# Fitting an antibody to ribosomal protein bS20

Our target was bS20, a protein of the bacterial small ribosomal subunit: MANTHSAEKQNRKSQKNRTRNAHVMSTLRSSVRKFREAAASGNKDRTKQELAFAVRQIAKAASKGVIHKGQAARRISRLTKAATGAPQVQAKT

We began with this antibody Fv: VH: EVQLVQSGAEVKKPGASVKVSCKASGYTYTYTAMHWVRQAPGQGLEWIGGIILAEGFAIYRRKFQGRVTMTADTSTSTVYMELSSLRSEDTAVYYCARSLENALGYWGQGTLVTVSS VL: DVQVTQSPSSLSASVGDRVTITCRSSQSVNRNNYNNGLSWYLHKPGKAPQLLIYEVSNRASGVPDRFSGSGSGTDFTLTISSLQPEDFATYYCMQVYNYRLTFGQGTKVEIK

Computed backbone of the complex, before any changes:
Amino acid sequence: MANTHSAEKQNRKSQKNRTRNAHVMSTLRSSVRKFREAAASGNKDRTKQELAFAVRQIAKAASKGVIHKGQAARRISRLTKAATGAPQVQAKT
Amino acid sequence: EVQLVQSGAEVKKPGASVKVSCKASGYTYTYTAMHWVRQAPGQGLEWIGGIILAEGFAIYRRKFQGRVTMTADTSTSTVYMELSSLRSEDTAVYYCARSLENALGYWGQGTLVTVSS
Amino acid sequence: DVQVTQSPSSLSASVGDRVTITCRSSQSVNRNNYNNGLSWYLHKPGKAPQLLIYEVSNRASGVPDRFSGSGSGTDFTLTISSLQPEDFATYYCMQVYNYRLTFGQGTKVEIK
Repeated sequence: MANTHSAEKQNRKSQKNRTRNAHVMSTLRSSVRKFREAAASGNKDRTKQELAFAVRQIAKAASKGVIHKGQAARRISRLTKAATGAPQVQAKT
Repeated sequence: EVQLVQSGAEVKKPGASVKVSCKASGYTYTYTAMHWVRQAPGQGLEWIGGIILAEGFAIYRRKFQGRVTMTADTSTSTVYMELSSLRSEDTAVYYCARSLENALGYWGQGTLVTVSS
Repeated sequence: DVQVTQSPSSLSASVGDRVTITCRSSQSVNRNNYNNGLSWYLHKPGKAPQLLIYEVSNRASGVPDRFSGSGSGTDFTLTISSLQPEDFATYYCMQVYNYRLTFGQGTKVEIK
């Protein structure tokens, strides 16, 4: 009886967490895409806005445990370098 | 101030290839798109393609698919356009241009490519 | 593929005239989309094209205030309120859509 109740509560919590994590990752991916589009378009002010939002979403994902904080730091560093024109990296077409 | 400096004029025979360079100076944002636009004698402006470093790809006008390759050397801030299987109708002035505010804000001086037998 | 059509193909005008050039696109413009924008250019023989108007209605740096852009949806207008001698040139509109660029065919403005 106690095991059955605990299992039902665990199932509801797991499903709620999966839905929240998927939403967090979807918002994160959308924010990075918008930043890349703004950067490509040459809109400096919008690029700064989109970077700030994308950085917040990456930090939020790390805070919620959706991604590792080490990974979050690397993602933020890469986006920030792209926005500021830090040392160039070779790109492929 | 942003400057785009292109390589010099070229004279080619039909069937050959040409590679035009475009070097950016005074520019710090490497992820901004770079496009190539040409104008043949008596014709309007025609987009050839662009290199979208922020996305990691090049995109070409369908008419040029299979004949054009665009590459970048980010260490020298230089982009290249190579057009192969040249025809007489490829005779044109070729411009590189860099995006600014969802438009082409910076332009190179142009490179005349003449294709004649 | 996006199609962009300018009207007229050419016009003759005098210094001081008000000049209007129209641009129609098969693809509606959304001004809050980094991959959908409309711009206007001036091109003189022997020179690189020059950006005049970006994002439908914003003048580029150094462009005189006699140049204005307007429009929405699929229909756009470049207006020169008082034509000057240096304004005799060919004008192009261009739409960026999903990283692809489409130029109008151009409008040649000639001295009458």

The site centred on a target helix running through R36, E37, A40 and S41 into a loop at G42 and N43. The heavy chain met this corner with backbone hydrogen bonds, while its CDR-H1 loop reached toward A82 and Q88.

The structures and binding effects we'll discuss were computed rather than measured, so however plausible, they remain predictions. H: and L: mark the antibody's heavy and light chains, each numbered sequentially, and target residues have no prefix. Each variant was compared with its parent, the best design up to that point.

## 1. H:L100V + L:Y99K

H:L100V + L:Y99K came out behind in the prediction. In the parent, H:L100 had only grazed S41 and G42, and L:Y99 had grazed E37 and A40. The variant could not be placed reliably, so contacts offered no explanation.

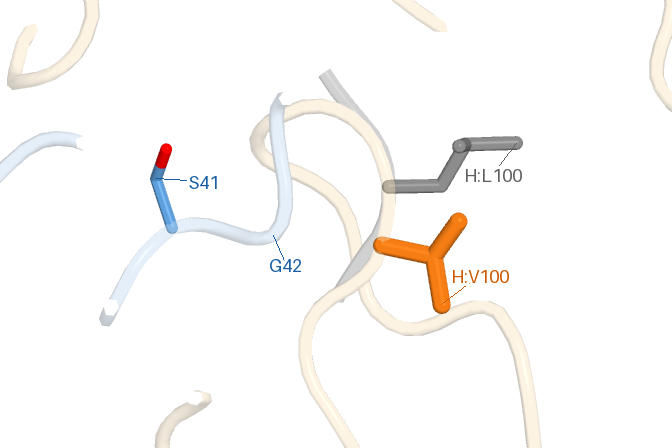
H:L100V beside S41 and G42, with the old side chain gray, the new one orange and target residues blue. Dashes in these pictures mark polar contacts in a single prediction; the text goes by what most predictions agree on, which may be fewer bonds.

## 2. H:A54L + H:A58P

This pair was expected to hurt. The small H:A54 had nestled against R36 and A40, whereas H:A58 had no lasting contact. No dependable pose emerged. Leucine may have crowded the helix, or proline may have bent CDR-H2.

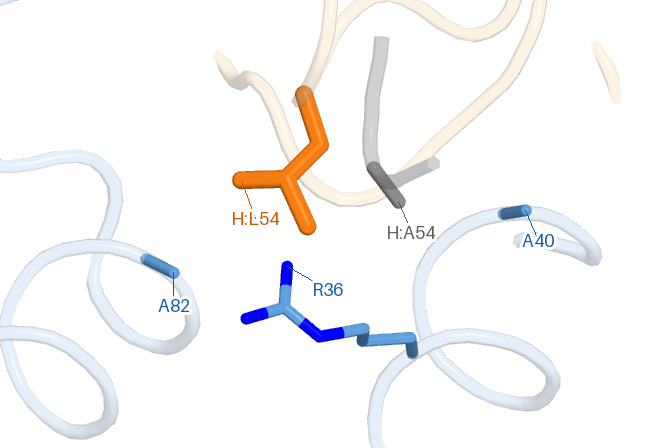
H:A54L, laid onto the parent's pose, with R36, A40 and A82.

## 3. H:Y31M + H:F57L

With H:Y31M + H:F57L, the prediction hardly moved, and the starting design remained the parent. Methionine kept the tyrosine's contact with A82 and added F35 and A39, while neither residue at H:57 engaged the target steadily. Notice that broader contact brought no clear predicted gain.

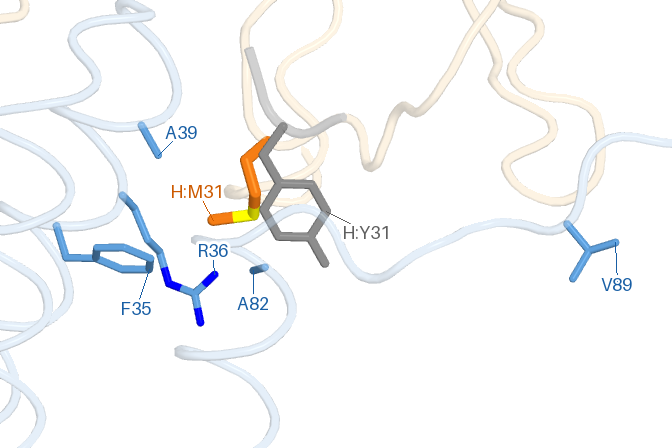
H:Y31M among F35, A39 and A82.

## 4. H:T32L + L:Y99K

H:T32L + L:Y99K came out ahead in the prediction and became the parent. Where threonine had merely skimmed the target, H:L32 settled against G42, K44 and T47. L:K99 lay along R36, E37 and A40, forming a salt bridge with E37. The pose shifted too, bringing H:Y31 onto T47 and L51 and taking H:A54 off R36 and A40.

Nonpolar packing and charge pairing were both plausible contributors. But remember that the same lysine appeared in variant 1, so it did not guarantee a gain.

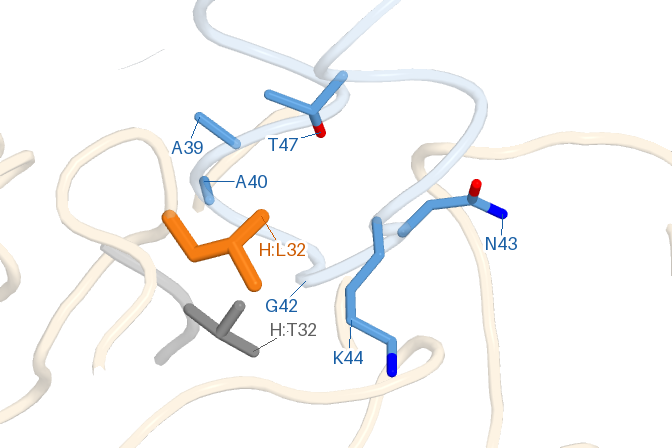
H:T32L near G42, K44 and T47.

## 5. L:V96F + L:L101F

These replacements were expected to help, and both were carried forward. Valine at L:96 had rested on S41, and phenylalanine covered A40 as well. L:F101 just reached A40, where leucine had made no steady contact. Small target side chains leave room for a broad ring, which may explain the gain, though neither replacement was tested alone.

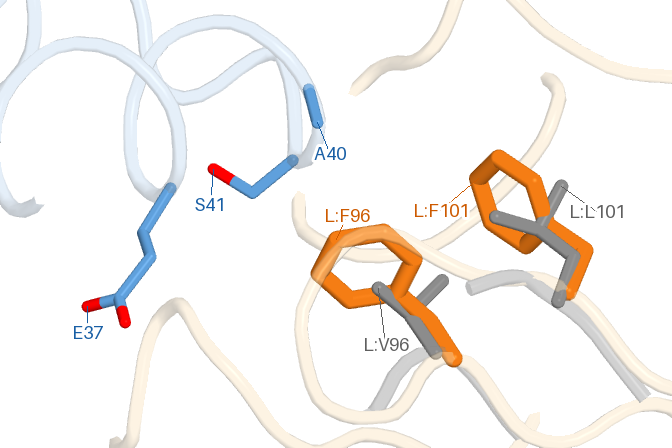
L:V96F + L:L101F beside E37, A40 and S41.

## 6. H:E55D + H:L100V

The prediction put H:E55D + H:L100V level with the parent, which stayed. H:E55 had formed salt bridges with R36 and R75, and the shorter aspartate kept only R36. Valine, like leucine, just brushed S41 and G42. The R75 bridge therefore looked dispensable.

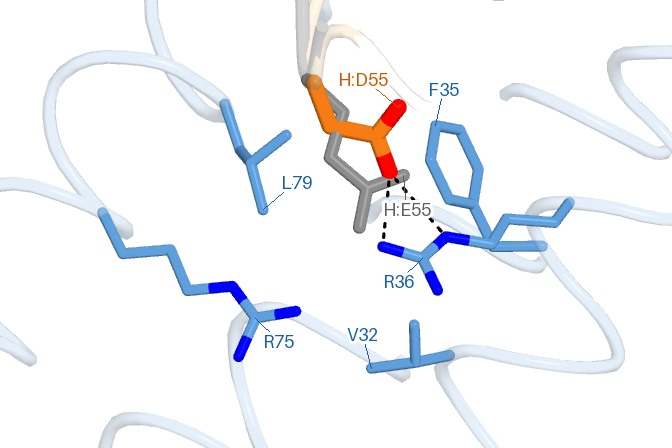
H:E55D with F35, R36 and R75.

## 7. H:Y27I + H:E55Y

H:Y27I + H:E55Y fell far behind in the prediction. H:Y27 had scarcely met V89, but H:E55 had paired with R36 and R75. Losing the negative charge beside those arginines seemed the likelier cause, although there was no trustworthy pose to check.

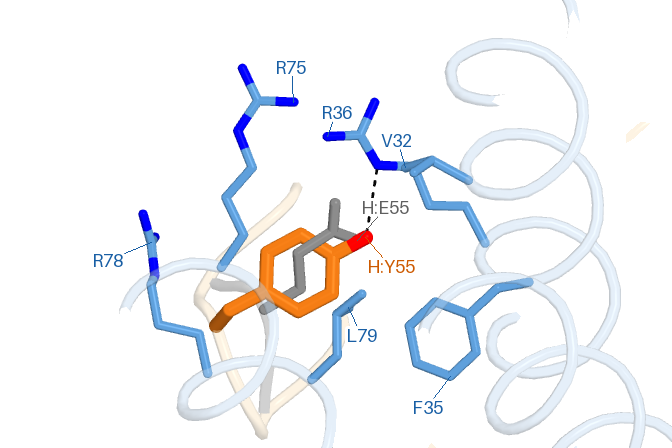
H:E55Y with F35, R36, R75 and R78.

## 8. H:N102D + L:F96R

This combination was expected to hurt badly. H:N102 had shared a backbone hydrogen bond with S41, and L:F96 had covered A40 and S41. The variant's placement was uncertain. Burying a charge means stripping away its water, and this small, neutral patch probably offered either newcomer little in return.

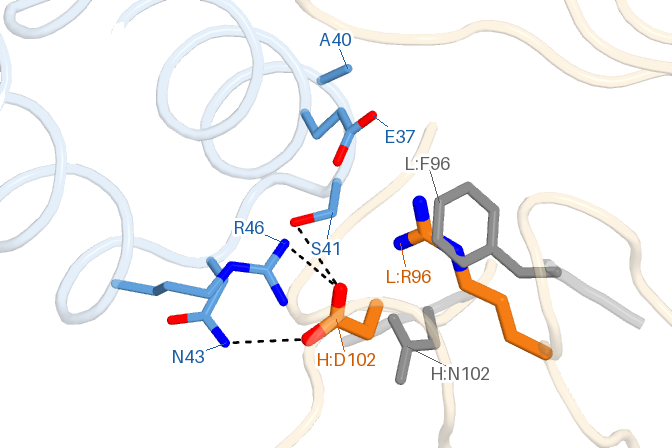
H:N102D + L:F96R around E37, A40, S41 and N43.

## 9. H:F57E + L:Y34L

H:F57E + L:Y34L trailed the parent in the prediction. You might expect glutamate to form a salt bridge with R36, but it simply leaned on it, as phenylalanine had. At L:34, leucine kept A38 and R46 and gained N43, but lost the E37 contact and a backbone hydrogen bond to S41. Elsewhere, H:H35 left A40 and L:K99 left R36. Any of these losses could have mattered.

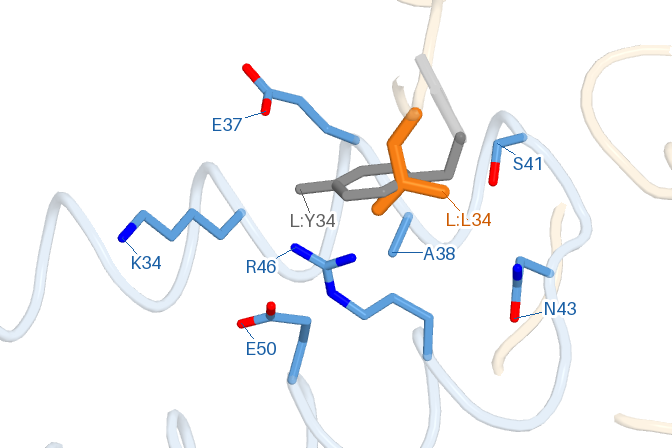
L:Y34L among E37, A38, S41, N43 and R46.

## 10. H:Y31L + H:L32N

Together, these replacements were expected to hurt. H:L31 retained the tyrosine's contacts with T47, L51, A82 and A83. H:N32, however, kept G42 while losing K44 and T47. That pointed toward H:32, where asparagine, close to leucine in size but polar, presumably suited the carbon-rich parts of those side chains less well.

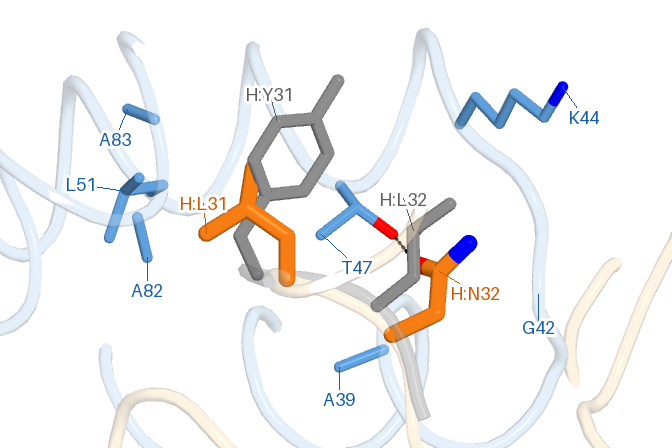
H:Y31L + H:L32N near G42, K44, T47, L51 and A82.

## 11. L:F96Y + L:F101L

The prediction left L:F96Y + L:F101L far behind. The parent's rings had sat over A40 and S41, L:F101 only marginally, and the variant found no reliable pose. Since L:F101L merely restored the starting residue, suspicion fell on the tyrosine's hydroxyl, which may have lacked room or a partner.

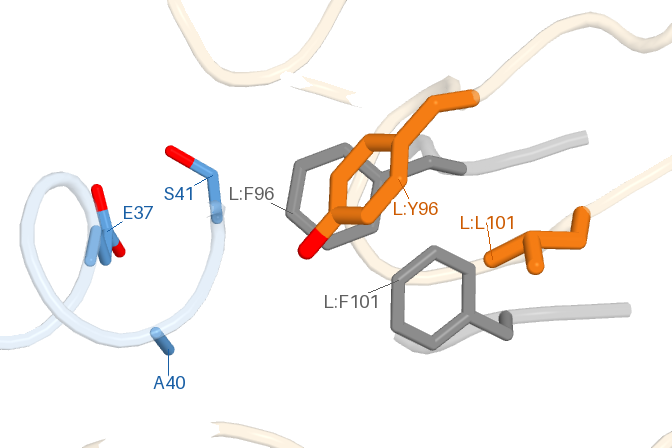
L:F96Y + L:F101L beside E37, A40 and S41.

## 12. H:Y31F + L:N35I

H:Y31F + L:N35I was expected to make little difference and was not kept. Phenylalanine preserved the tyrosine's packing and added K44 and K48, while L:35 lost a faint touch on E37. In this parent, the H:Y31 hydroxyl appeared unnecessary.

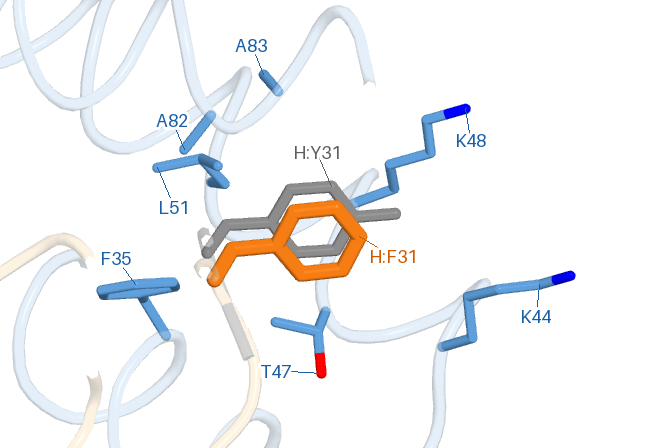
H:Y31F among K44, T47, K48, L51 and A82.

## 13. H:L32H + H:L100A

This variant came out far behind in the prediction. Histidine gave up leucine's packing against G42, K44 and T47 and only grazed A39, while H:A33 lost its backbone hydrogen bond with A39. Contacts at H:100 stayed slight. As in variant 10, a polar side chain at H:32 seemed a poor match.

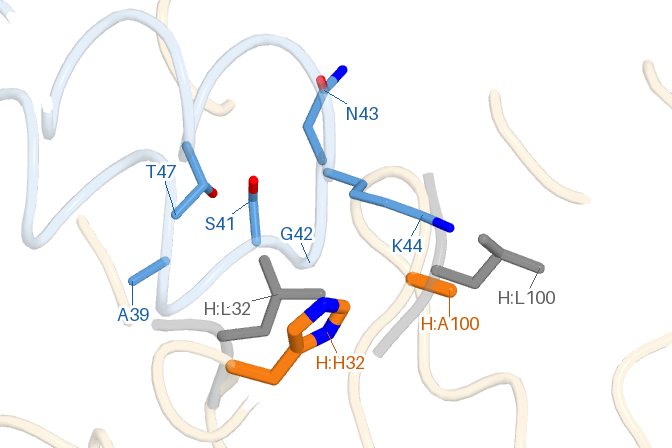
H:L32H + H:L100A near A39, S41, G42, K44 and T47.

## 14. H:E55D + H:A58P + H:L100V + L:Y54Q

These four replacements were expected to help, and the variant became the parent. H:D55 kept the R36 salt bridge, let go of R75 and rested against F35. H:58 and L:54 stayed clear of the target, and H:100 remained peripheral. Elsewhere, H:Y29 gained a hydrogen bond to K44, H:Y31 bonded to the K44 backbone, and H:I52 met A40, though H:A33 lost its bond to A39.

Recall that H:E55D + H:L100V had been neutral. The difference thus involved H:A58P, L:Y54Q or both, perhaps acting indirectly through loop shape.

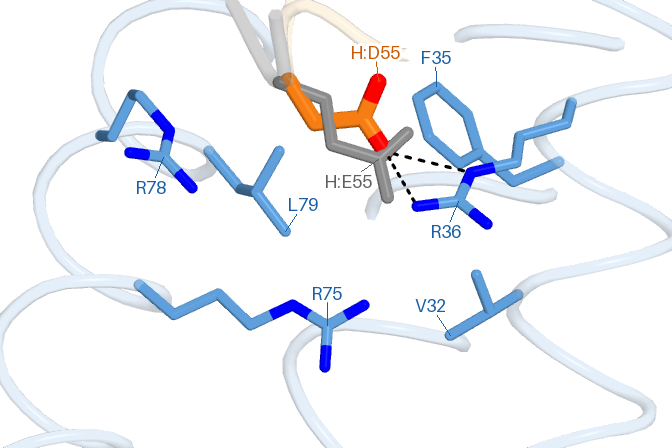
H:E55D among F35, R36, R75 and L79.

## 15. H:D55F + L:Y34I

H:D55F + L:Y34I was expected to hurt severely. Phenylalanine spread across F35, L51, R78, L79 and A82 but gave up the R36 salt bridge. Isoleucine touched A38 and R46, losing the tyrosine's N43 contact and backbone hydrogen bond to S41. The added nonpolar packing apparently could not repay those losses, echoing variants 7 and 9.

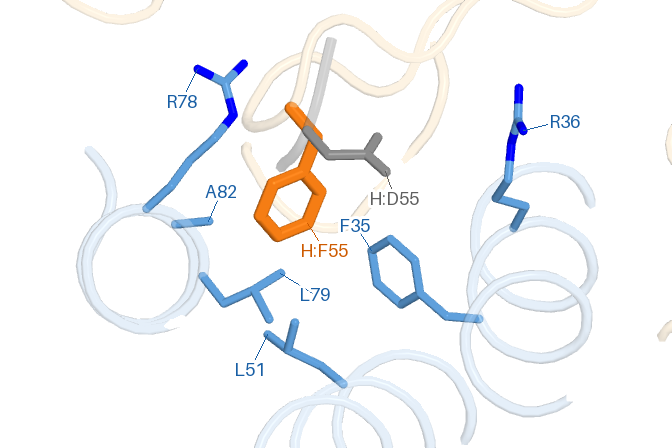
H:D55F among F35, R36, L51, R78, L79 and A82.

## 16. H:G26P + L:F96L

H:G26P + L:F96L came out about even in the prediction, so the parent stood. Proline lost glycine's glancing contact with Q88 and V89, and leucine kept S41 but not A40. With L:F101 present, L:96 apparently did not need to be aromatic.

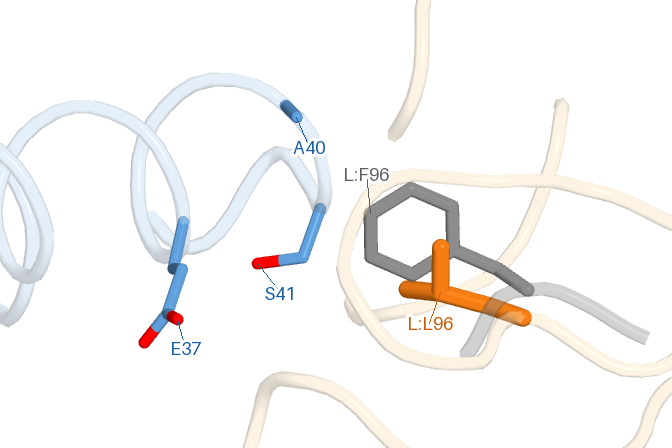
L:F96L beside E37, A40 and S41.

## What the predictions favored

The best design was variant 14, far ahead of the start in the prediction: VH: EVQLVQSGAEVKKPGASVKVSCKASGYTYTYLAMHWVRQAPGQGLEWIGGIILADGFPIYRRKFQGRVTMTADTSTSTVYMELSSLRSEDTAVYYCARSVENALGYWGQGTLVTVSS VL: DVQVTQSPSSLSASVGDRVTITCRSSQSVNRNNYNNGLSWYLHKPGKAPQLLIQEVSNRASGVPDRFSGSGSGTDFTLTISSLQPEDFATYYCMQFYNKRFTFGQGTKVEIK

It carried H:T32L + H:E55D + H:A58P + H:L100V + L:Y54Q + L:V96F + L:Y99K + L:L101F, and its interface was modelled with confidence.

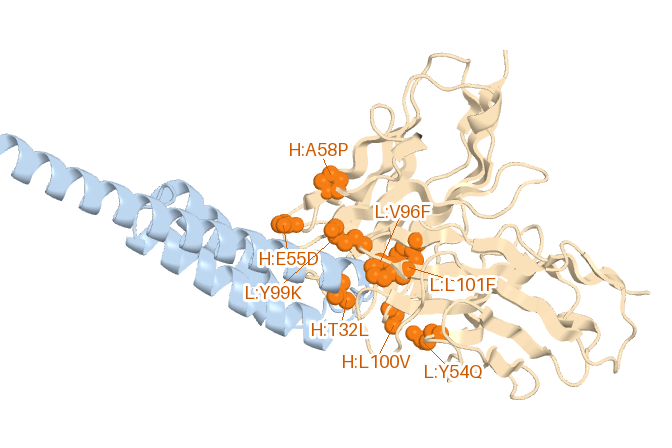
The final complex, with the target pale blue, the binder pale orange and side chains that differ from the start as orange spheres.

So what did this target want? Replacements always came in groups, so each lesson is an inference. The predictions favored a grip on the corner from A40 to G42, with H:H35, H:S99, H:E101 and H:N102 hydrogen bonding to its backbone. Around it they favored nonpolar side chains: leucine at H:32, phenylalanine or leucine at L:96 alongside L:F101, and a sizeable hydrophobic residue at the more tolerant H:31, facing T47, L51 and A82. Along the helix they favored matched charges, with an acid at H:55 for R36 and lysine at L:99 for E37. They also favored keeping tyrosine at L:34, beside N43 and R46.

The choices to avoid, on these predictions, were polar residues at H:32, a charge or hydroxyl at L:96, aliphatic replacements at L:34, and an aromatic ring in place of the acid at H:55, however much surface it covered.